Designing a nanobody against a YlbF family regulator

Target, a YlbF family regulator from Pelotomaculum: MSEAILNKARELGLELSNSKEFQNVREAEMRMMQNPEAQSILQEFYSLQHALQSMQAQGLPLSESQQIEFADCQKRMFNNPYINNFFQAQEKFETILDQVNKIISDFIGIGGGCGSEDECHPGHDCGCGCS

Starting nanobody, numbered sequentially along the chain: QVQLVESGGGSVQAGGSLRLSCAASGQTFGVRVVGWFRQAPGKEREGVAALDIKYGLLYYADSVKGRFTVSLDNAKNTVYLQMNSLKPEDTALYYCAALSRSTQKALEEEKYRYWGQGTQVTVSA

Structure prediction before any mutation:
């Protein structure tokens, strides 16, 4: 029954996977994962993230020094050109996915009337009332 | 479409603690970033804290670093803002907001598409 819908989804998937934006994400990811400095920063970040999650699971508050250490690592991550390029490419591609989802939502009317009386203007869209 | 409901606001004396909750419902699969914002009377709304769910990135305004912590409970689709060492200047209407993509500008309100109605936090001297 839904073969026509699934075929359109496959066509969309192919267009997305062939897009410049997606290929830029893949290239940036490869360069990031091949760079030793970027890898080291990412490993430190995920170690700190796991430590914080463990403290939260125990109900322990985070100290100011722990928050500063995490913020400093995160800043170094975004100052690394390989990691920064990856996140910038990812944001551009995710913007396309967001637009695709909005188109679908507008047609099927799910989400509480953004297409019925909305005046919201994210960019130059139809004016959505959810600002 | 995502609906956000804040809870946990209230009154507390300076030095006290509160935990705000932001429960998300609807089509939450696309939510990437949840941010907390606040607006004190006569002031512009400002970003307080944010969490990038996919990458685990955390963002805090300088005025709350060391005192506020944002966290996620995936099982409940709920993001928390733990507020410790509260000060009278933290008095404000607190909002949670959601964004469907990652951004380094997670404390800028113009990035956010979905907003809750807000919960009042009052800190008396």
């Amino acid at each position: 029954m839904s073969e026509a819908i699934l075929n359109k989804a496959r066509e969309l998937g192919l267009e997305l996977s062939n897009s410049k934006e997606f290929q830029n994400v893949r290239e940036a990811e490869m360069r990031m994962m091949q760079n030793p400095e970027a890898q080291s920063i990412l490993q430190e970040f995920y170690s700190l993230q796991h430590a914080l999650q463990s403290m939260q699971a125990q109900g322990l508050p985070l100290s100011e020094s722990q928050q500063i250490e995490f913020a400093d690592c995160q800043k170094r991550m975004f100052n690394n050109p390989y990691i920064n390029n990856f996140f910038q490419a990812q944001e551009k591609f995710e913007t396309i996915l967001d637009q695709v989802n909005k188109i679908i939502s507008d047609f099927i009317g799910i989400g509480g009337g953004c297409g019925s009386e909305d005046e919201c203007h994210p960019g130059h869209d139809c004016g959505c009332g959810c600002s | 479409q995502v609906q956000l409901v804040e809870s946990g606001g209230g009154s507390v004396q300076a030095g006290g603690s509160l935990r705000l909750s932001c429960a998300a419902s609807g089509q939450t699969f696309g939510v990437r970033v949840v941010g907390w914002f606040r607006q004190a009377p006569g002031k512009e709304r400002e970003g307080v804290a944010a969490l990038d769910i996919k990458y685990g990135l955390l963002y805090y305004a300088d005025s709350v670093k060391g005192r506020f912590t944002v966290s996620l409970d995936n099982a409940k689709n709920t993001v928390y803002l733990q507020m410790n060492s509260l000060k009278p200047e933290d008095t404000a209407l607190y909002y949670c907001a959601a964004l469907s993509r990652s951004t380094q500008k997670a404390l800028e309100e113009e990035k956010y598409r979905y907003w809750g109605q807000g919960t009042q936090v009052t800190v008396s001297a």

All structures and binding outcomes here are computational estimates, and none has been measured.

1. What do L58Q in the binder's CDR2 and Q104M in CDR3 do together? Prediction: The mutant ranks better and becomes the working design. Q58 keeps leucine's contacts with target F70 and Q74. M104 gives up a hydrogen bond to target N84 but lies against F78, N84, F87 and Q88, a partly aromatic patch that plausibly suits methionine. Binder Y59 also gains contact with target F78, and binder K111 a salt bridge to E91. Neither mutation is tested alone.

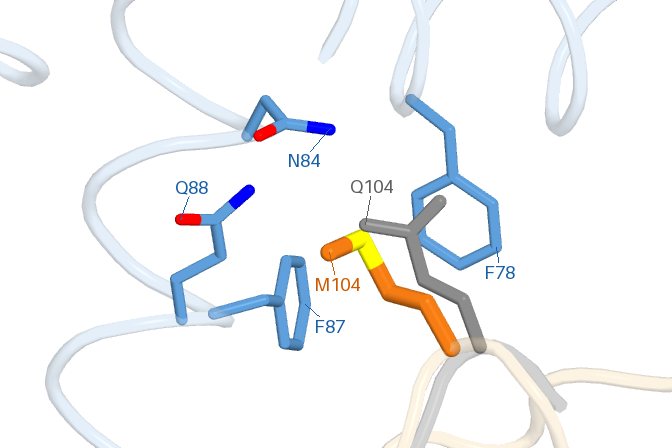
Q104M beside target F78, N84, F87 and Q88, with the old side chain gray, the new one orange and target residues blue. In every panel, a dashed line is a polar contact in that particular model; the text counts only contacts that most of the models share.

2. How does V34M in CDR1 fare with Q58T and M104R? Prediction: The modelled interaction gets much weaker. Position 34 makes no lasting contact either way, and T58 preserves glutamine's contacts. R104 hydrogen-bonds to target N84 but abandons the aromatic patch, and binder K111 loses its salt bridge. Placing a charge where methionine fitted is the likeliest cause.

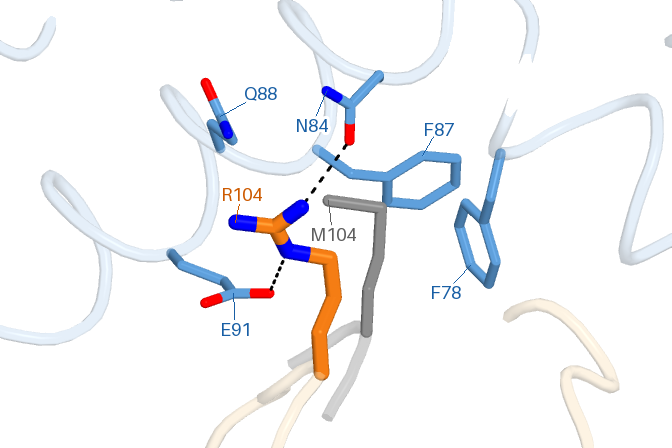
M104R with target F78, N84, F87, Q88 and E91.

3. What follows from Q27L in CDR1, Y55N in CDR2 and K111R in CDR3? Prediction: This mutant ranks far worse, with no reliable placement on the target. Q27 only grazes target I110 in the working design, whereas Y55 rests on F87 and hydrogen-bonds to Q49 and Q90. Since arginine retains K111's charge, losing the ring is a reasonable suspect.

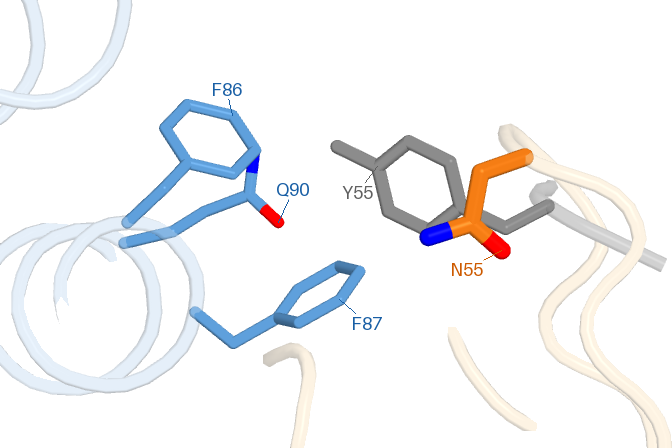
Y55N near target F86, F87 and Q90.

4. What happens with R32G in CDR1 and Y59L in CDR2? Prediction: Binding is expected to diminish sharply, and the binding mode becomes uncertain. Glycine cannot reproduce R32's salt bridge to target E94, and leucine replaces a ring that rests on target F78. Either loss could matter.

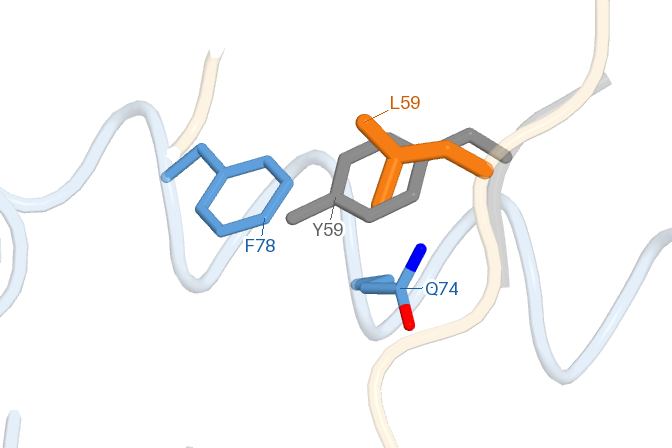
Y59L near target Q74 and F78.

5. What does R101D do in CDR3? Prediction: The mutant is predicted to bind far worse and finds no dependable orientation. R101 lies along target E94 and T95, hydrogen-bonds to T95 and forms a salt bridge with D98. Aspartate is shorter and is probably repelled by this acidic stretch of helix.

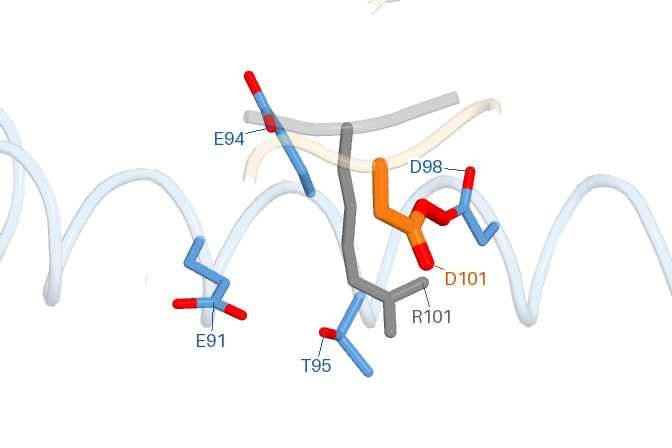
R101D among target E91, E94, T95 and D98.

6. How does Y55F in CDR2 compare? Prediction: The ranking is about the same, so Y55 stays. Phenylalanine loses the hydrogen bond to target Q90 but keeps the backbone bond to Q49 and nestles against F86, F87 and Q90. Elsewhere, the binder gains backbone bonds to target Q49 and Q67, while M104 leaves Q88 and K111 leaves E91. The hydroxyl appears dispensable.

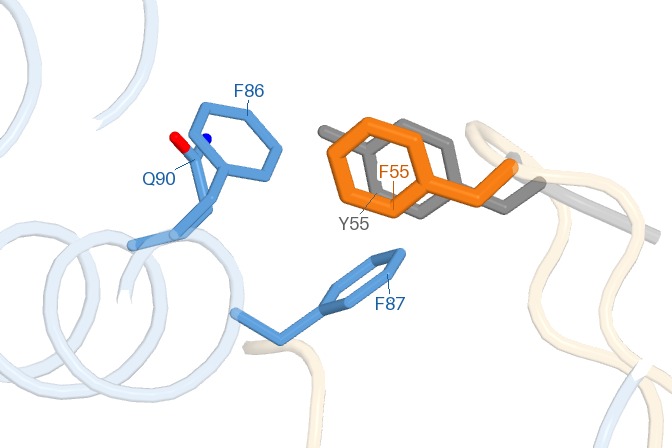
Y55F beside target F86, F87 and Q90.

7. What is the effect of G30I in CDR1? Prediction: Modelled binding is essentially unchanged, and the mutation is not kept. Neither residue holds a contact with the target, so the added hydrophobic bulk seems to have no partner.

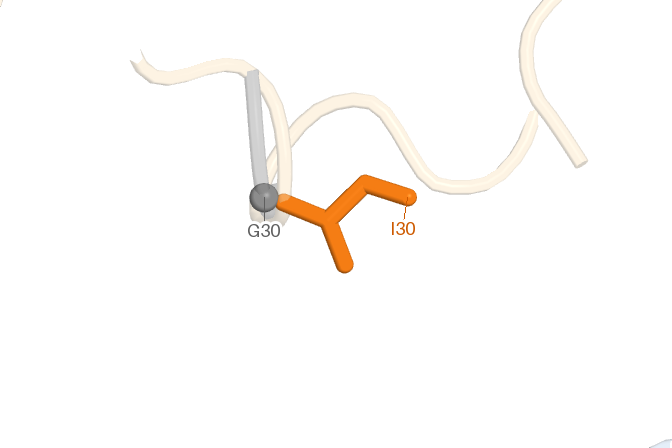
G30I, with no target residue close enough to draw.

8. What comes of pairing R32K in CDR1 with L57H in CDR2? Prediction: The pair ranks far worse, leaving no trustworthy model of the complex. L57 sits among target F45, Q74, F78 and F87, a largely nonpolar site that may disfavor histidine. Lysine keeps R32's charge but might reach target E94 less well.

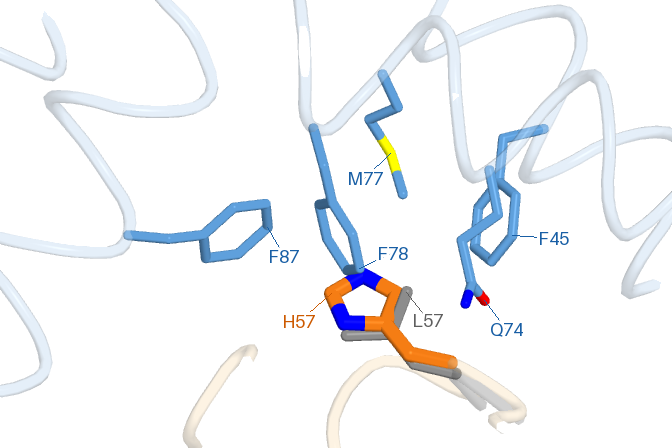
L57H among target F45, Q74, M77, F78 and F87.

9. How do L57F in CDR2 and K111Y in CDR3 fare? Prediction: The modelled interaction gets weaker. F57 retains leucine's partners and adds target M77, but the nanobody shifts. Y111 loses the salt bridge to target E91, binder T103 its hydrogen bond to E91, and binder R101 its salt bridge to D98, although R101 now touches E91. Extra contact at one site may come at the expense of another.

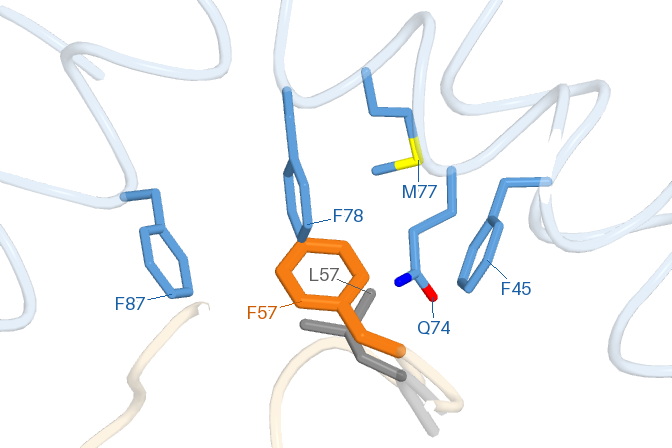
L57F among target F45, Q74, M77, F78 and F87.

10. What if K111Y is combined with G56P in CDR2? Prediction: The mutant ranks far worse and cannot be placed with confidence. G56 just brushes target F45, Q49 and F70, and proline may distort the loop there. K111Y removes the charge facing target E91, but the previous mutant still docks with it, which casts suspicion on proline.

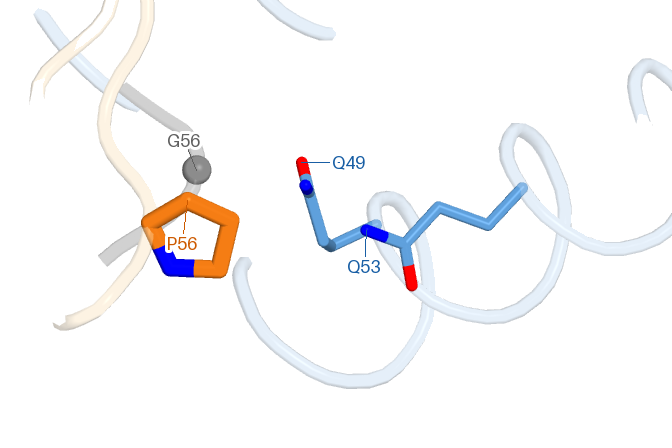
G56P near target Q49 and Q53.

11. What does K111W in CDR3 do alone? Prediction: It is predicted to diminish binding. Tryptophan loses the salt bridge to target E91 and finds no lasting partner, although binder S71 gains contact with target Q56. Lysine seems better suited than a bulky ring, though the Y55F mutant loses the same bridge at no net cost.

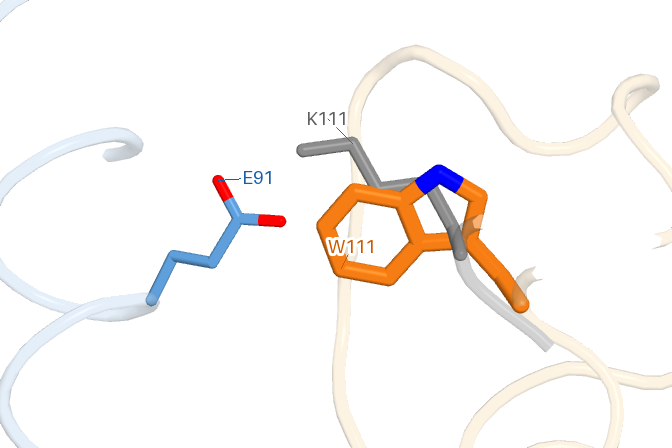
K111W near target E91.

12. What about V31I in CDR1 with S100G and R101Y in CDR3? Prediction: Together they are predicted to boost binding, and all three enter the working design. Position 31 stays out of contact, and G100 gives up serine's hydrogen bond to target D98. Y101 trades arginine's polar bonds for broad contact along target E91, E94, T95 and D98. Binder T103 also settles against target E91, and binder R113 against K102. An uncharged ring may suit this helix face where aspartate does not, but no mutation here is isolated.

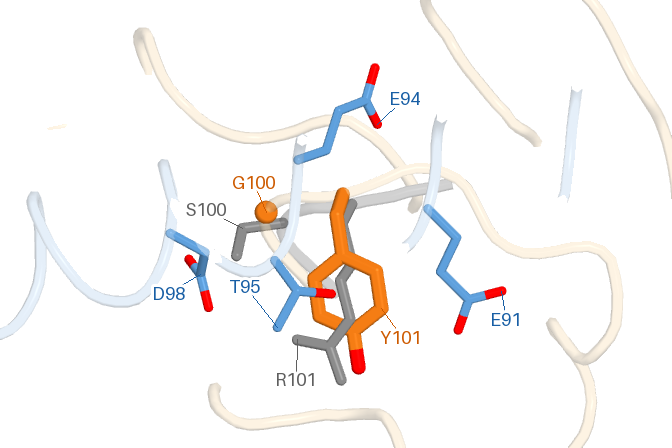
R101Y and S100G beside target E91, E94, T95 and D98.

13. What results from D52N in CDR2? Prediction: The mutant ranks better and is the new working design. Neither residue makes a sustained target contact. Binder R32 gains packing against target E94, while binder T69 loses a hydrogen bond to Q67. Removing a negative charge may help against an acidic surface, but direct contacts do not explain the gain.

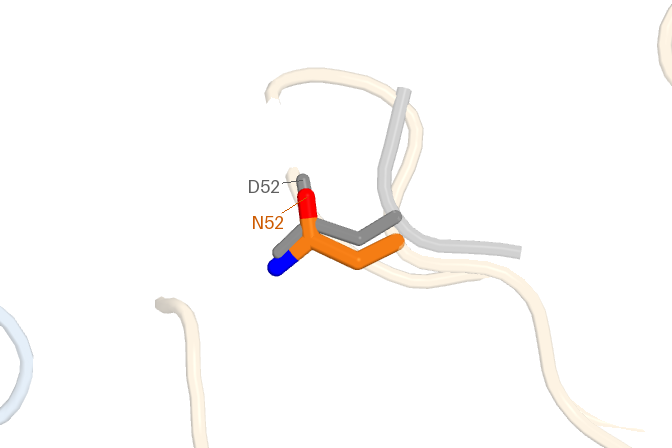
D52N, with no target residue close enough to draw.

14. How does G30H in CDR1 compare? Prediction: The modelled interaction holds about level, and G30 stays. Histidine leans on target N101, which glycine only skims, yet this added contact brings no clear benefit.

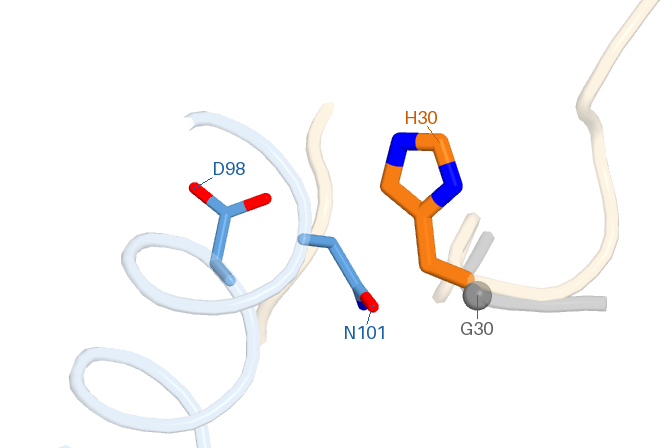
G30H near target D98 and N101.

15. What happens with G56N in CDR2? Prediction: The mutant is predicted to bind worse, even though asparagine meets target Q49 and binder T69 regains its bond to Q67. Taken with the proline mutant, this suggests that the loop favors glycine's small size or backbone freedom.

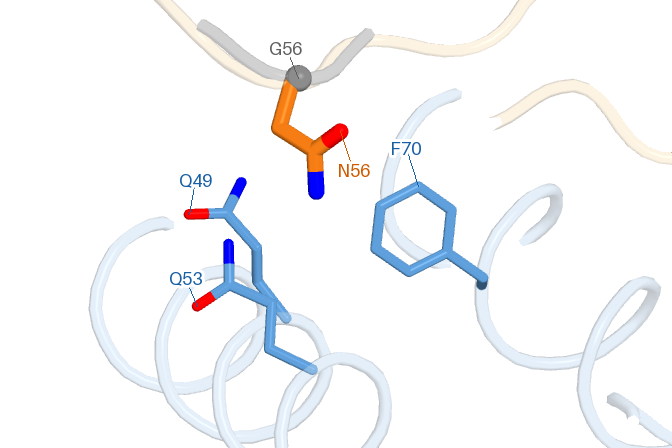
G56N near target Q49, Q53 and F70.

16. What is the effect of S102A in CDR3? Prediction: It ranks worse. Serine bonds to target E94 through both its backbone and its hydroxyl, and alanine keeps only the backbone bond. A new hydrogen bond from binder Q1 to target S105 apparently does not compensate.

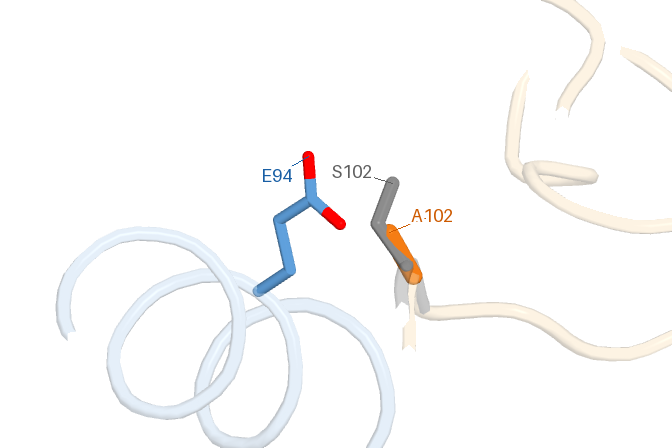
S102A beside target E94.

17. How do R32N in CDR1 and L57V in CDR2 fare? Prediction: The modelled interaction weakens. N32 offers target E94 a hydrogen bond in place of a salt bridge. The shorter V57 still touches target Q74 and F78 but no longer reaches F45 or F87. Binder Y59 also leaves target F78, and binder Q1 leaves I110. Either mutation could be responsible.

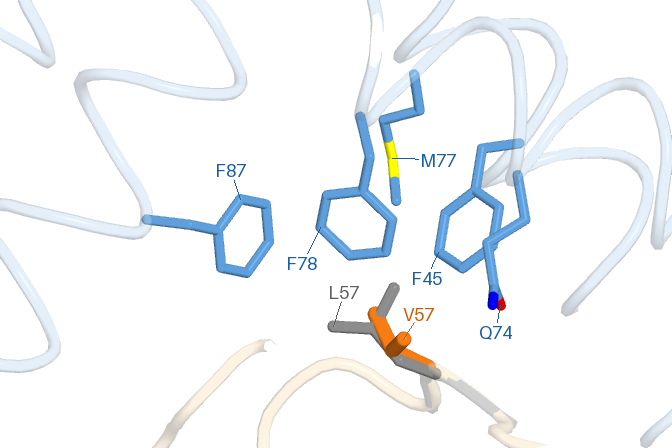
L57V among target F45, Q74, M77, F78 and F87.

The best design overall is mutant 13, which carries V31I, D52N, L58Q, S100G, R101Y and Q104M. It ranks far better than the starting nanobody, and its predicted interface is confident.

Final sequence: QVQLVESGGGSVQAGGSLRLSCAASGQTFGIRVVGWFRQAPGKEREGVAALNIKYGLQYYADSVKGRFTVSLDNAKNTVYLQMNSLKPEDTALYYCAALGYSTMKALEEEKYRYWGQGTQVTVSA

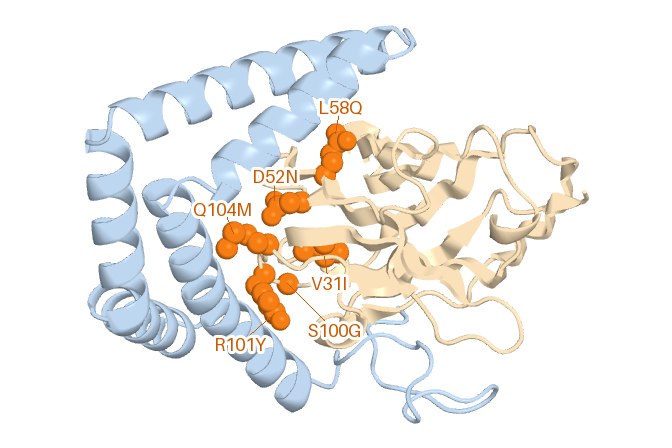
The final complex, with the target pale blue, the binder pale orange and side chains that differ from the start as orange spheres.

What does this target want from a binder? At its aromatic patch of F45, F78, F86 and F87, the predictions favor nonpolar contact from an aromatic ring at binder position 55, leucine at 57, tyrosine at 59 and methionine at 104. Glycine suits position 56, while binder Q58 meets target F70 and bonds to Q74 through its backbone.

Along the target's acidic E91, E94 and D98, the predictions favor positive charges and hydroxyl groups around binder Y101. Binder R32 and K54 pair with E94, K111 with E91 and R113 with D98, while S102 and T103 supply hydrogen bonds.

The predictions argue against aspartate at binder positions 52 and 101, asparagine at 56, alanine at 102 and a large ring at 111. More tentatively, because these mutations come in groups, they disfavor replacing R32, L57 or Y59, losing the ring at 55, and placing proline at 56 or arginine at 104.